The target is a DUF4158 domain-containing protein from Pseudomonas amygdali, or possibly one domain of it.

Target sequence: MTQTWSEADVEDLWLLQPDEISLLPGRFDKSRLGFALQFKFRQVYGRYPEQLDEIASPVITGLAKQVGVDESTLSMYVFDSRQGQRHRKAIRHFLGYQLPTGKVNRPGFLGDSNL

Starting minibinder, 67 residues: SLEELDRMSLDELERIAREKLRENEGTEYAKDFESVLRSVEMVRAGGGAINIWVVRTLLRRALRKLQ

Here is the predicted structure of the unmutated complex.
Amino acid sequence: MTQTWSEADVEDLWLLQPDEISLLPGRFDKSRLGFALQFKFRQVYGRYPEQLDEIASPVITGLAKQVGVDESTLSMYVFDSRQGQRHRKAIRHFLGYQLPTGKVNRPGFLGDSNL
Amino acid sequence: SLEELDRMSLDELERIAREKLRENEGTEYAKDFESVLRSVEMVRAGGGAINIWVVRTLLRRALRKLQ
């Protein structure tokens, strides 16, 4: 399936929000871009990427600029490696898929009260 | 309201997008609602083509432009 994302779509769907930026590995960590790609890919597609060619170049370029690392740092990042799996666990916790609560009010998942 | 979108089913989101597309036919806003409807179709196509989060996000964007 070929996905065409406009500039507005990249801005609205793929770039990180301020609270999402605080989740990234430290600013000198070369895995920042790999983490960001897994995070946004999971939000958009509901699954994790397995290969870099599943992600459009404008998304990679936009996120690389936003998180402050060179795209080349991806040559050292493997999505389903031990590091990649730790990142997936952190992403799951932040997205709230598995958090038990009596009242849930999370953007994009549940409304302002339990059902 | 825009916050209510987070609680809506895909069918409800689609109804809103179709209503707004009809109301804004021939205007600059129509293309945004057409994009929402394409995303609804992608969610329904199965295999996890895209998450419903995308539909909500695009609809929210489109509705904010009308305000």

The site includes a helical stretch of the target bearing A8, the acidic D9 and D12, and L13, along with another bearing Q43, V44 and Y45. In a binder loop, I50 rests on Y45 and N51 shares a backbone hydrogen bond with V44. From the binder's fourth helix, W53, V54, T57 and L58 gather around L13, while R61 reaches the two aspartates. All structures and outcomes here are computed predictions, untested by experiment.

Each trial makes replacements in the current lead, the best binder so far, which at first is the starting design.

Trial 1. How is predicted binding affected by I50->F + R56->K + R61->Q?

Result: Very negatively. In the lead, I50 contacts target Y45, R56 has no steady partner, and R61 forms salt bridges with target D9 and D12 and a hydrogen bond to the A8 backbone. The variant cannot be placed confidently. Neutral glutamine cannot form those salt bridges, a plausible cause, though the three replacements are not separated here.

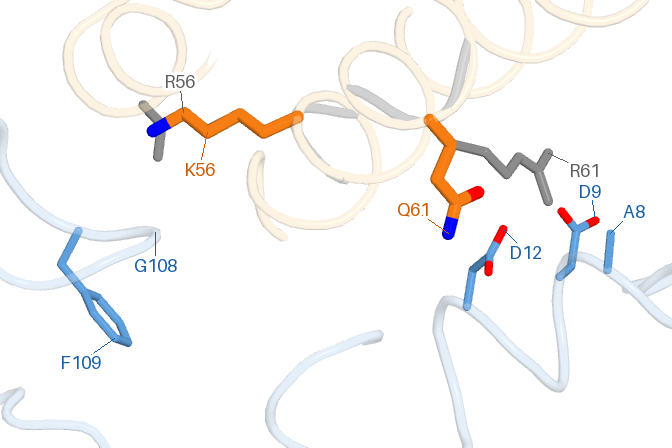
R61->Q and R56->K overlaid on the earlier pose near target A8, D9 and D12, with old side chains gray, new ones orange and target residues blue. In every panel, a dashed line is a polar contact in that particular model; the discussion ignores those that don't recur across predictions.

Trial 2. In which direction does R7->Q + M42->F + R56->E push predicted binding?

Result: Downward. In the third helix, F42 leans on target Q3, which methionine only grazes, while positions 7 and 56 remain without steady contacts. The binder shifts: R38 pairs with target D9, W53 leaves L13, and R61 trades its bonds to A8 and D9 for one to the D12 backbone. This rearrangement may cost more than the new contacts return.

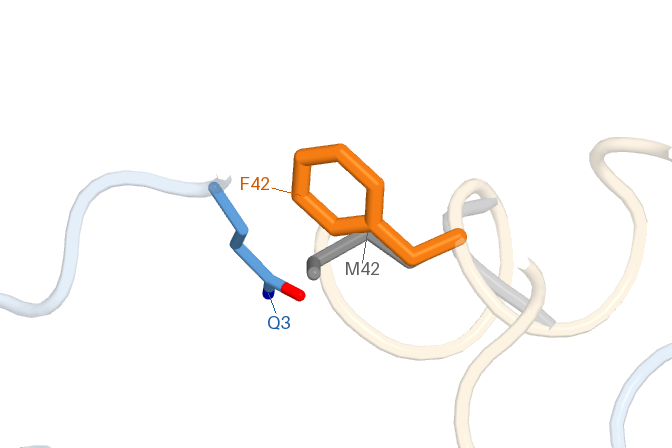
M42->F beside target Q3, with the old binder overlaid on the new pose.

Trial 3. If I52->P is made, would you expect a stronger or weaker binder?

Result: Weaker, as modelled. Neither residue holds a target contact, so contacts do not explain the loss. The pose shifts, perhaps because proline constrains the backbone at the start of the fourth helix, between the binder's interface residues N51 and W53.

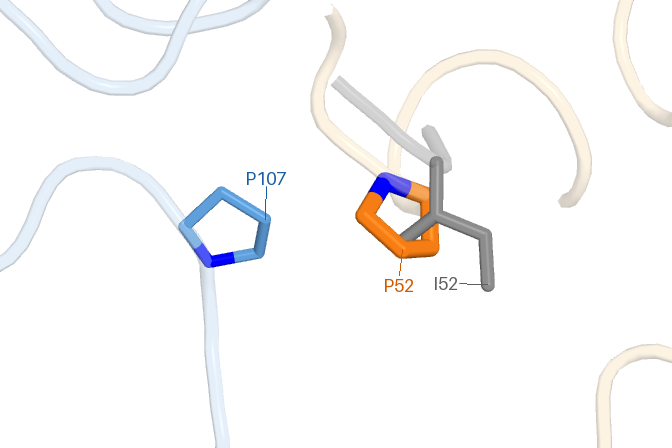
I52->P with target P107.

Trial 4. Does W53->M weaken or strengthen predicted binding?

Result: It weakens it greatly. Tryptophan spans target L13, Q43 and V44, and with methionine no reliable pose emerges. Methionine is also hydrophobic, so the loss suggests that this surface needs the breadth and rigidity of a ring.

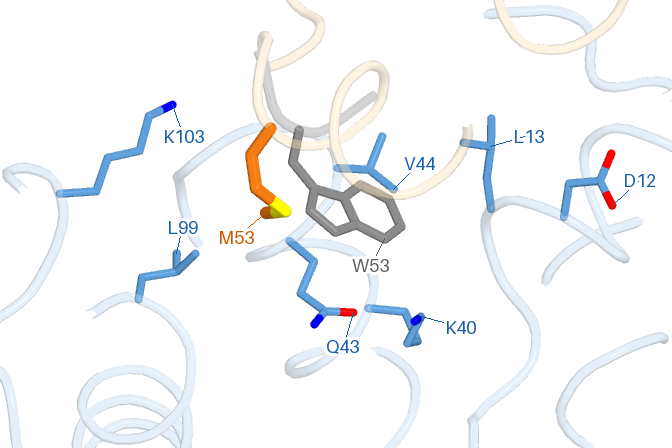
W53->M among target L13, K40, Q43 and V44.

Trial 5. Put plainly, does D6->N help or harm predicted binding?

Result: Neither, really. This first-helix position has no steady target contact, charged or neutral. The pose moves and binder R61 loses its hydrogen bond to target A8, apparently at little cost. The starting design remains the lead.

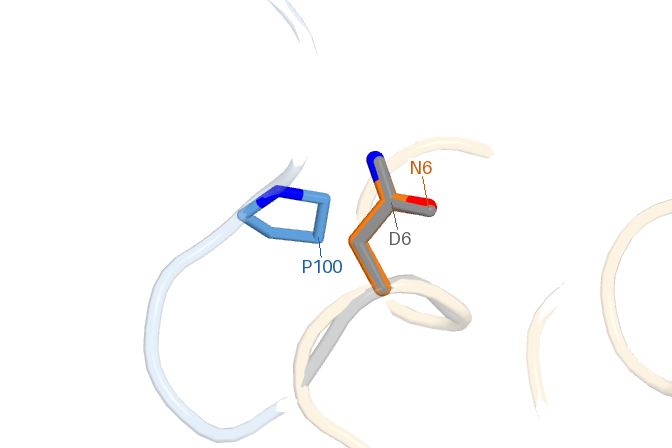
D6->N with target P100, the old binder overlaid on the new pose.

Trial 6. Would L58->R likely compromise the binder's hold on the target?

Result: Unlikely; the hold is predicted to tighten, and this variant becomes the current lead. Leucine touches only target L13. Arginine keeps that contact and adds a salt bridge to D9, although binder R61 loses its bonds to A8 and D9 as the pose shifts. A long carbon chain with a positive tip seems suited to this border between hydrophobic and acidic surface.

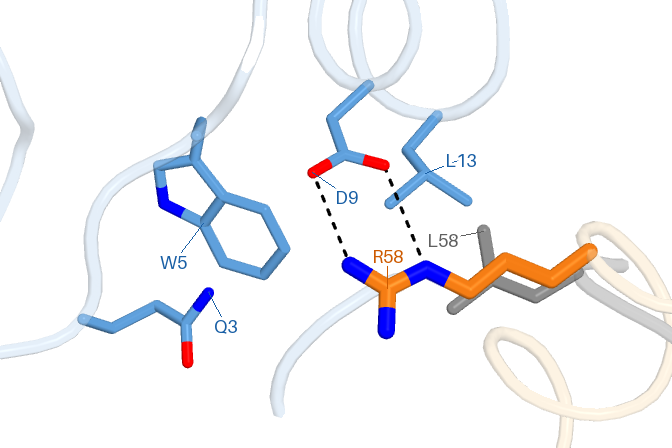
L58->R near target Q3, W5, D9 and L13.

Trial 7. How is predicted binding affected by R38->E + N51->S + V54->F?

Result: Very negatively, with no dependable pose. In the lead, R38 has no steady partner, N51 bonds to the backbone of target V44, and V54 fits against L13 and V44. Serine could keep a backbone bond, so crowding by phenylalanine or added negative charge near an acidic site are likelier causes, though neither is isolated.

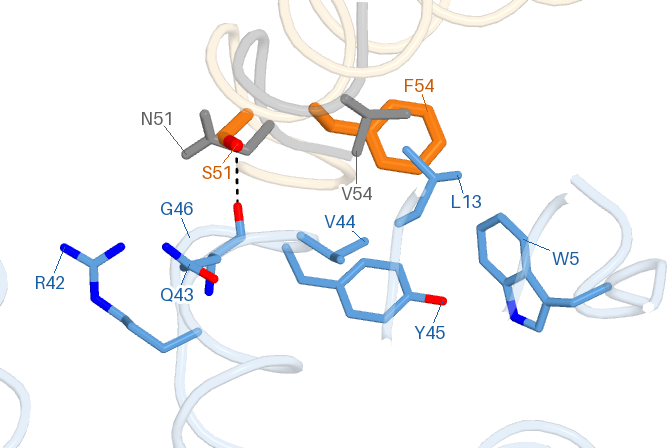
N51->S and V54->F near target W5, L13, V44 and Y45.

Trial 8. In which direction does G48->L + W53->E + R61->E push predicted binding?

Result: Sharply downward, leaving the binder's placement uncertain. Loop residue G48 only brushes target Y45, but W53 covers L13, Q43 and V44, and R61 pairs with D12. The glutamates probably hurt by putting charge on a hydrophobic patch and by turning attraction into repulsion. Leucine's share is unknown.

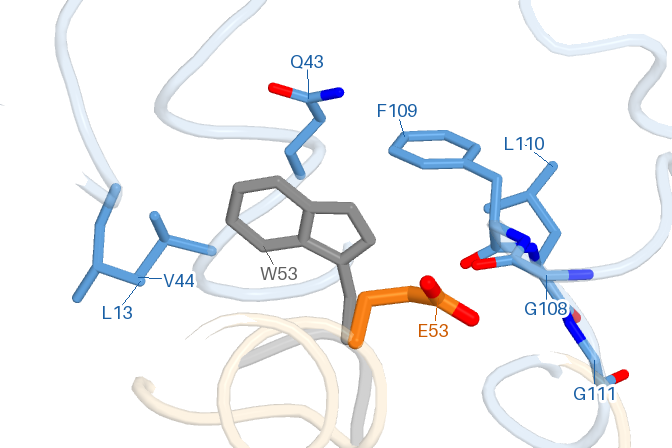
W53->E overlaid on the earlier pose near target L13, Q43 and V44.

Trial 9. If R7->Y + I50->V + W53->F is made, would you expect a stronger or weaker binder?

Result: Stronger, as modelled, and all three replacements are carried forward. V50 still meets target Y45, F53 still covers L13, Q43 and V44, and Y7 in the first helix grazes V104. As the binder shifts, T57 gains contact with target D12, and R61 moves its packing from D12 to A8, bonding to that backbone again. Smaller side chains at 50 and 53 may let the helix settle better, but no single replacement can take the credit.

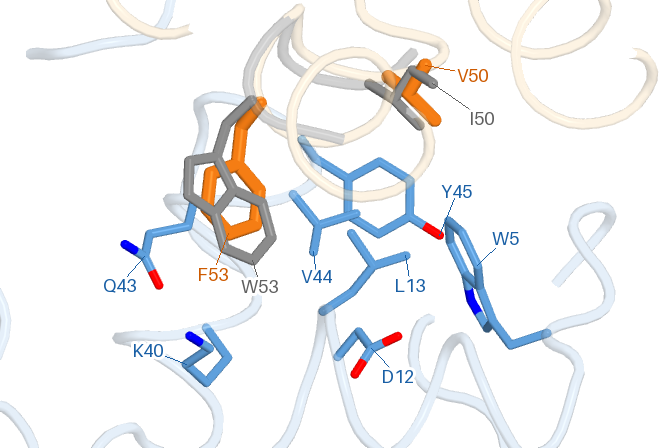
W53->F and I50->V near target L13, Q43, V44 and Y45.

Trial 10. Does T57->K weaken or strengthen predicted binding?

Result: Neither; it is about steady, and T57 stays. Threonine touches target D12 and L13, whereas lysine keeps only L13 and forms no salt bridge. Binder R61 also loses its bonds to target A8 and D9. Simply adding positive charge near the aspartates appears to gain nothing.

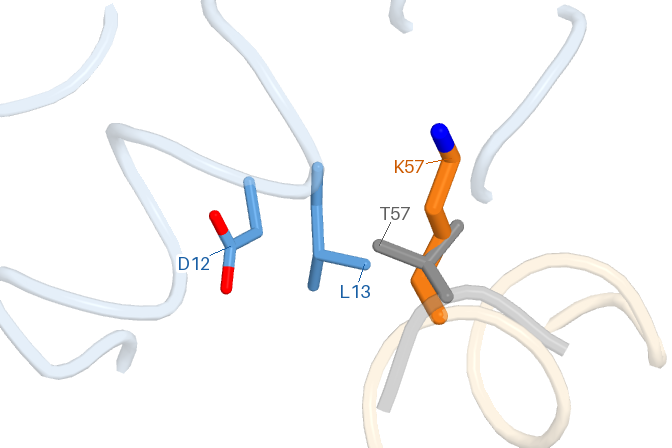
T57->K beside target D12 and L13.

Trial 11. Put plainly, does D6->N help or harm the current lead's predicted binding?

Result: Neither, really, and it is not kept. As in the starting design, neither side chain engages the target steadily, which probably explains the indifference.

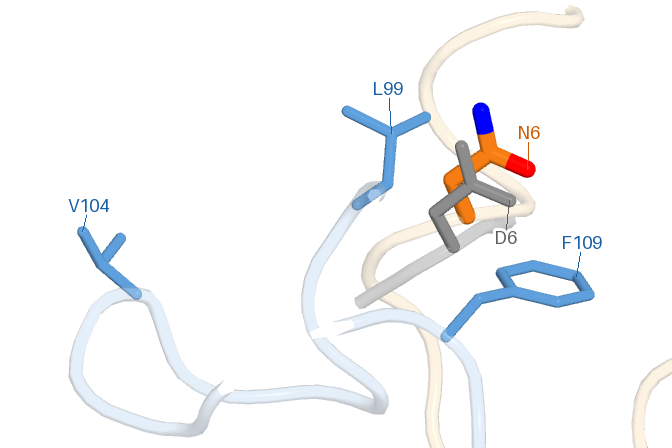
D6->N with target L99, V104 and F109.

Trial 12. Would R58->S likely compromise the binder's hold?

Result: Yes, and the predicted loss is large. Arginine forms a salt bridge with target D9, while short, neutral serine makes no lasting contact and the pose shifts. Together with arginine's advantage over leucine, this suggests that position 58 benefits from reach combined with positive charge.

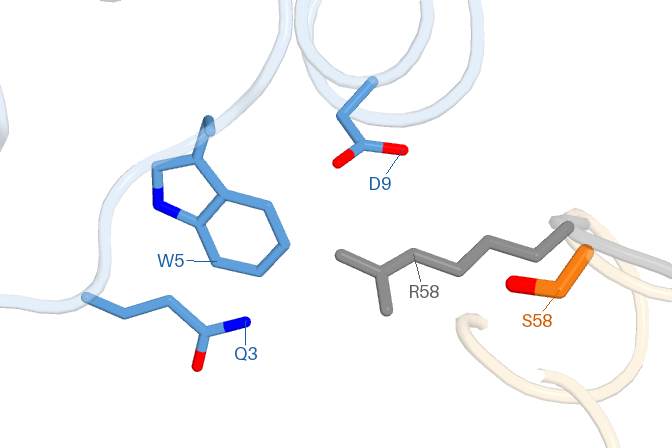
R58->S near target Q3, W5 and D9.

Trial 13. How is predicted binding affected by M42->Q + F53->Q + T57->K?

Result: Very negatively. The lead sets M42 against target Q3, F53 against L13, Q43 and V44, and T57 against D12 and L13, whereas the variant finds no convincing placement. Since T57->K alone changes little, suspicion falls on the glutamines, especially the one replacing the ring at 53.

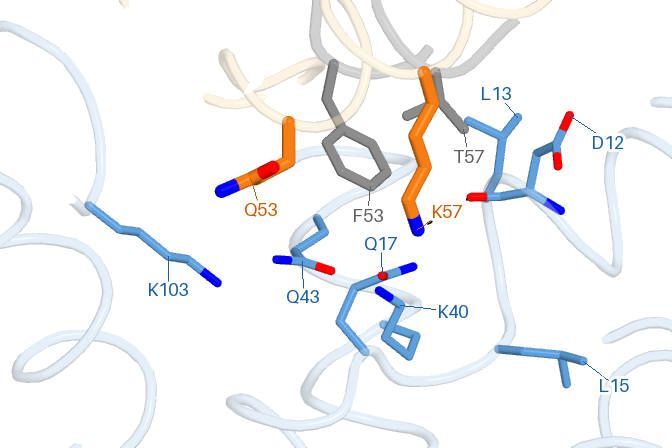
F53->Q and T57->K near target D12, L13, K40 and Q43.

Trial 14. In which direction does R61->Q push predicted binding?

Result: Steeply downward. In the current lead, R61 lies against target A8, bonds to its backbone and pairs with both D9 and D12. With glutamine, the pose becomes unreliable. Glutamine can donate hydrogen bonds but is shorter and uncharged, so the salt bridges probably matter greatly. This replacement could by itself account for trial 1.

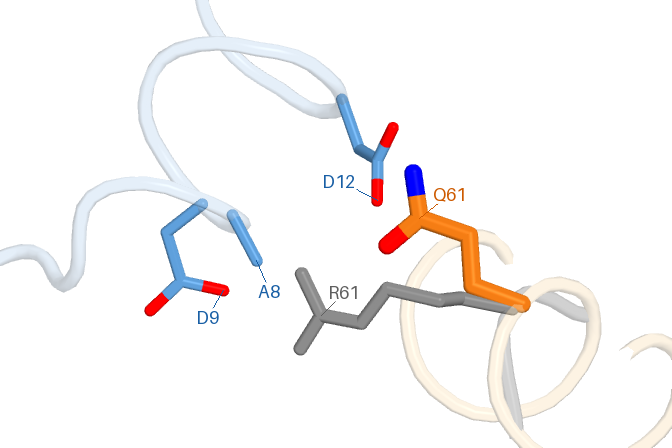
R61->Q overlaid on the earlier pose near target A8, D9 and D12.

Trial 15. If A49->G + F53->D + R56->A is made, would you expect a stronger or weaker binder?

Result: Much weaker, as modelled, with no trustworthy pose. Beforehand, A49 only skims target Y45 and R56 has no steady partner. The likeliest cause is a small, charged aspartate replacing the ring over target L13, Q43 and V44, although glycine may also loosen the loop.

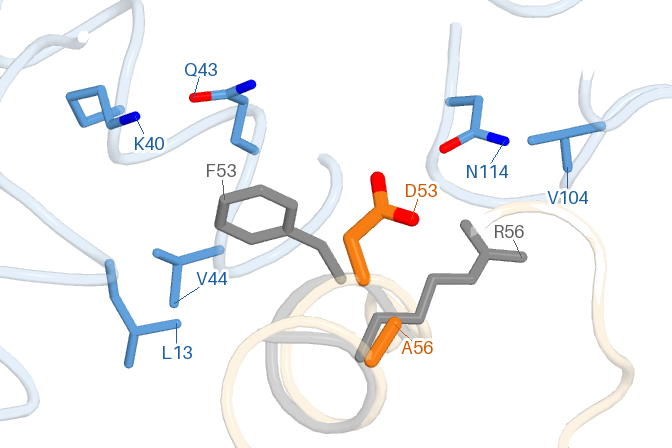
F53->D and R56->A overlaid on the earlier pose near target L13, Q43 and V44.

Trial 16. Does N51->T weaken or strengthen predicted binding?

Result: It strengthens it, giving a new lead. Threonine retains asparagine's backbone bond with target V44 and its contact with Y45. It adds hydrogen bonds to the Q43 and V44 backbones and nestles against V44, plausibly because it offers a hydroxyl and a methyl close to the main chain. In the shifted pose, binder Y7 also settles on target P100.

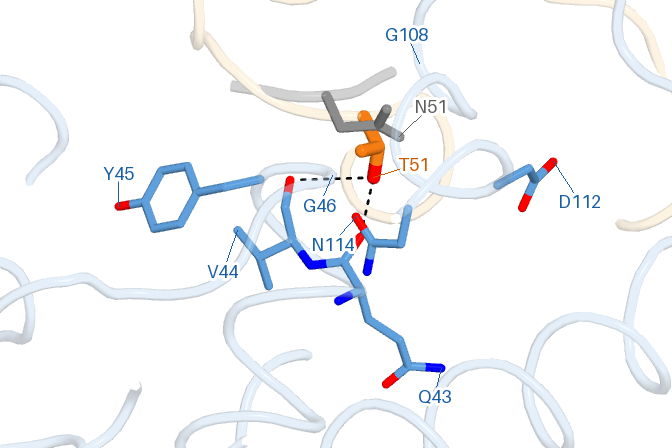
N51->T beside target Q43, V44, Y45 and G46.

Trial 17. Put plainly, does Y7->F + F53->W + V54->Y help or harm predicted binding?

Result: It harms it greatly, and the binder cannot be placed with confidence. In the lead, Y7 touches target P100, F53 covers L13, Q43 and V44, and V54 sits among W5, L13 and V44. Tryptophan at 53 is accommodated in earlier leads, so crowding by tyrosine at 54 is the main suspect. Trial 7 agrees, but neither trial changes 54 alone.

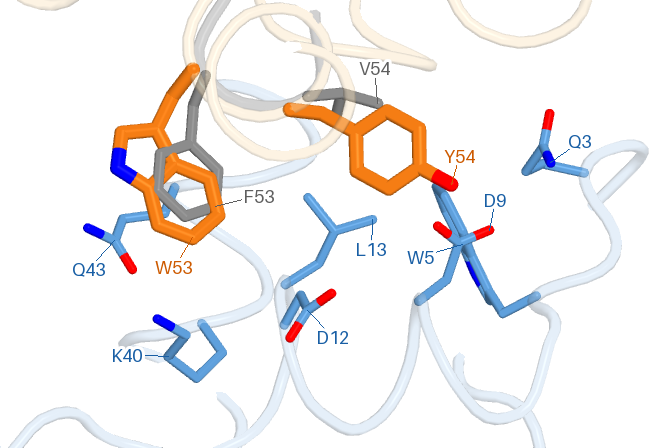
F53->W and V54->Y overlaid on the earlier pose near target W5, L13 and Q43.

The best design overall comes from trial 16 and carries R7->Y + I50->V + N51->T + W53->F + L58->R. It is predicted to bind far better than the start, with a confidently modelled interface.

Final sequence: SLEELDYMSLDELERIAREKLRENEGTEYAKDFESVLRSVEMVRAGGGAVTIFVVRTRLRRALRKLQ

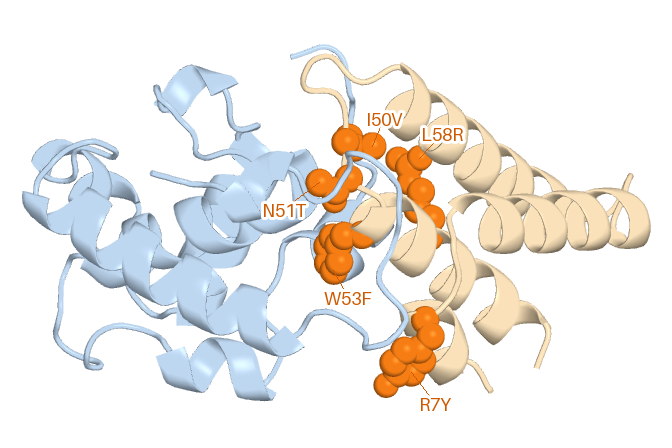
The final complex, with the target pale blue, the binder pale orange and side chains that differ from the start as orange spheres.

The predictions favor a binder whose fourth helix covers the target's hydrophobic patch and then meets its acidic edge. That means an aromatic ring at 53, phenylalanine in the best design, and a compact valine at 54 over target L13 and V44, followed by arginines at 58 for D9 and at 61 for D9 and D12. In the preceding loop, they favor threonine at 51 to bond to the target backbone, with valine at 50 against Y45. Binder Y7, M42 and T57 supply further contacts.

They argue against nonaromatic residues at 53, proline at 52 and the loss of either arginine. Bulky rings at 54 and acidic residues facing the target's aspartates also look worth avoiding, though that evidence comes only from combined replacements.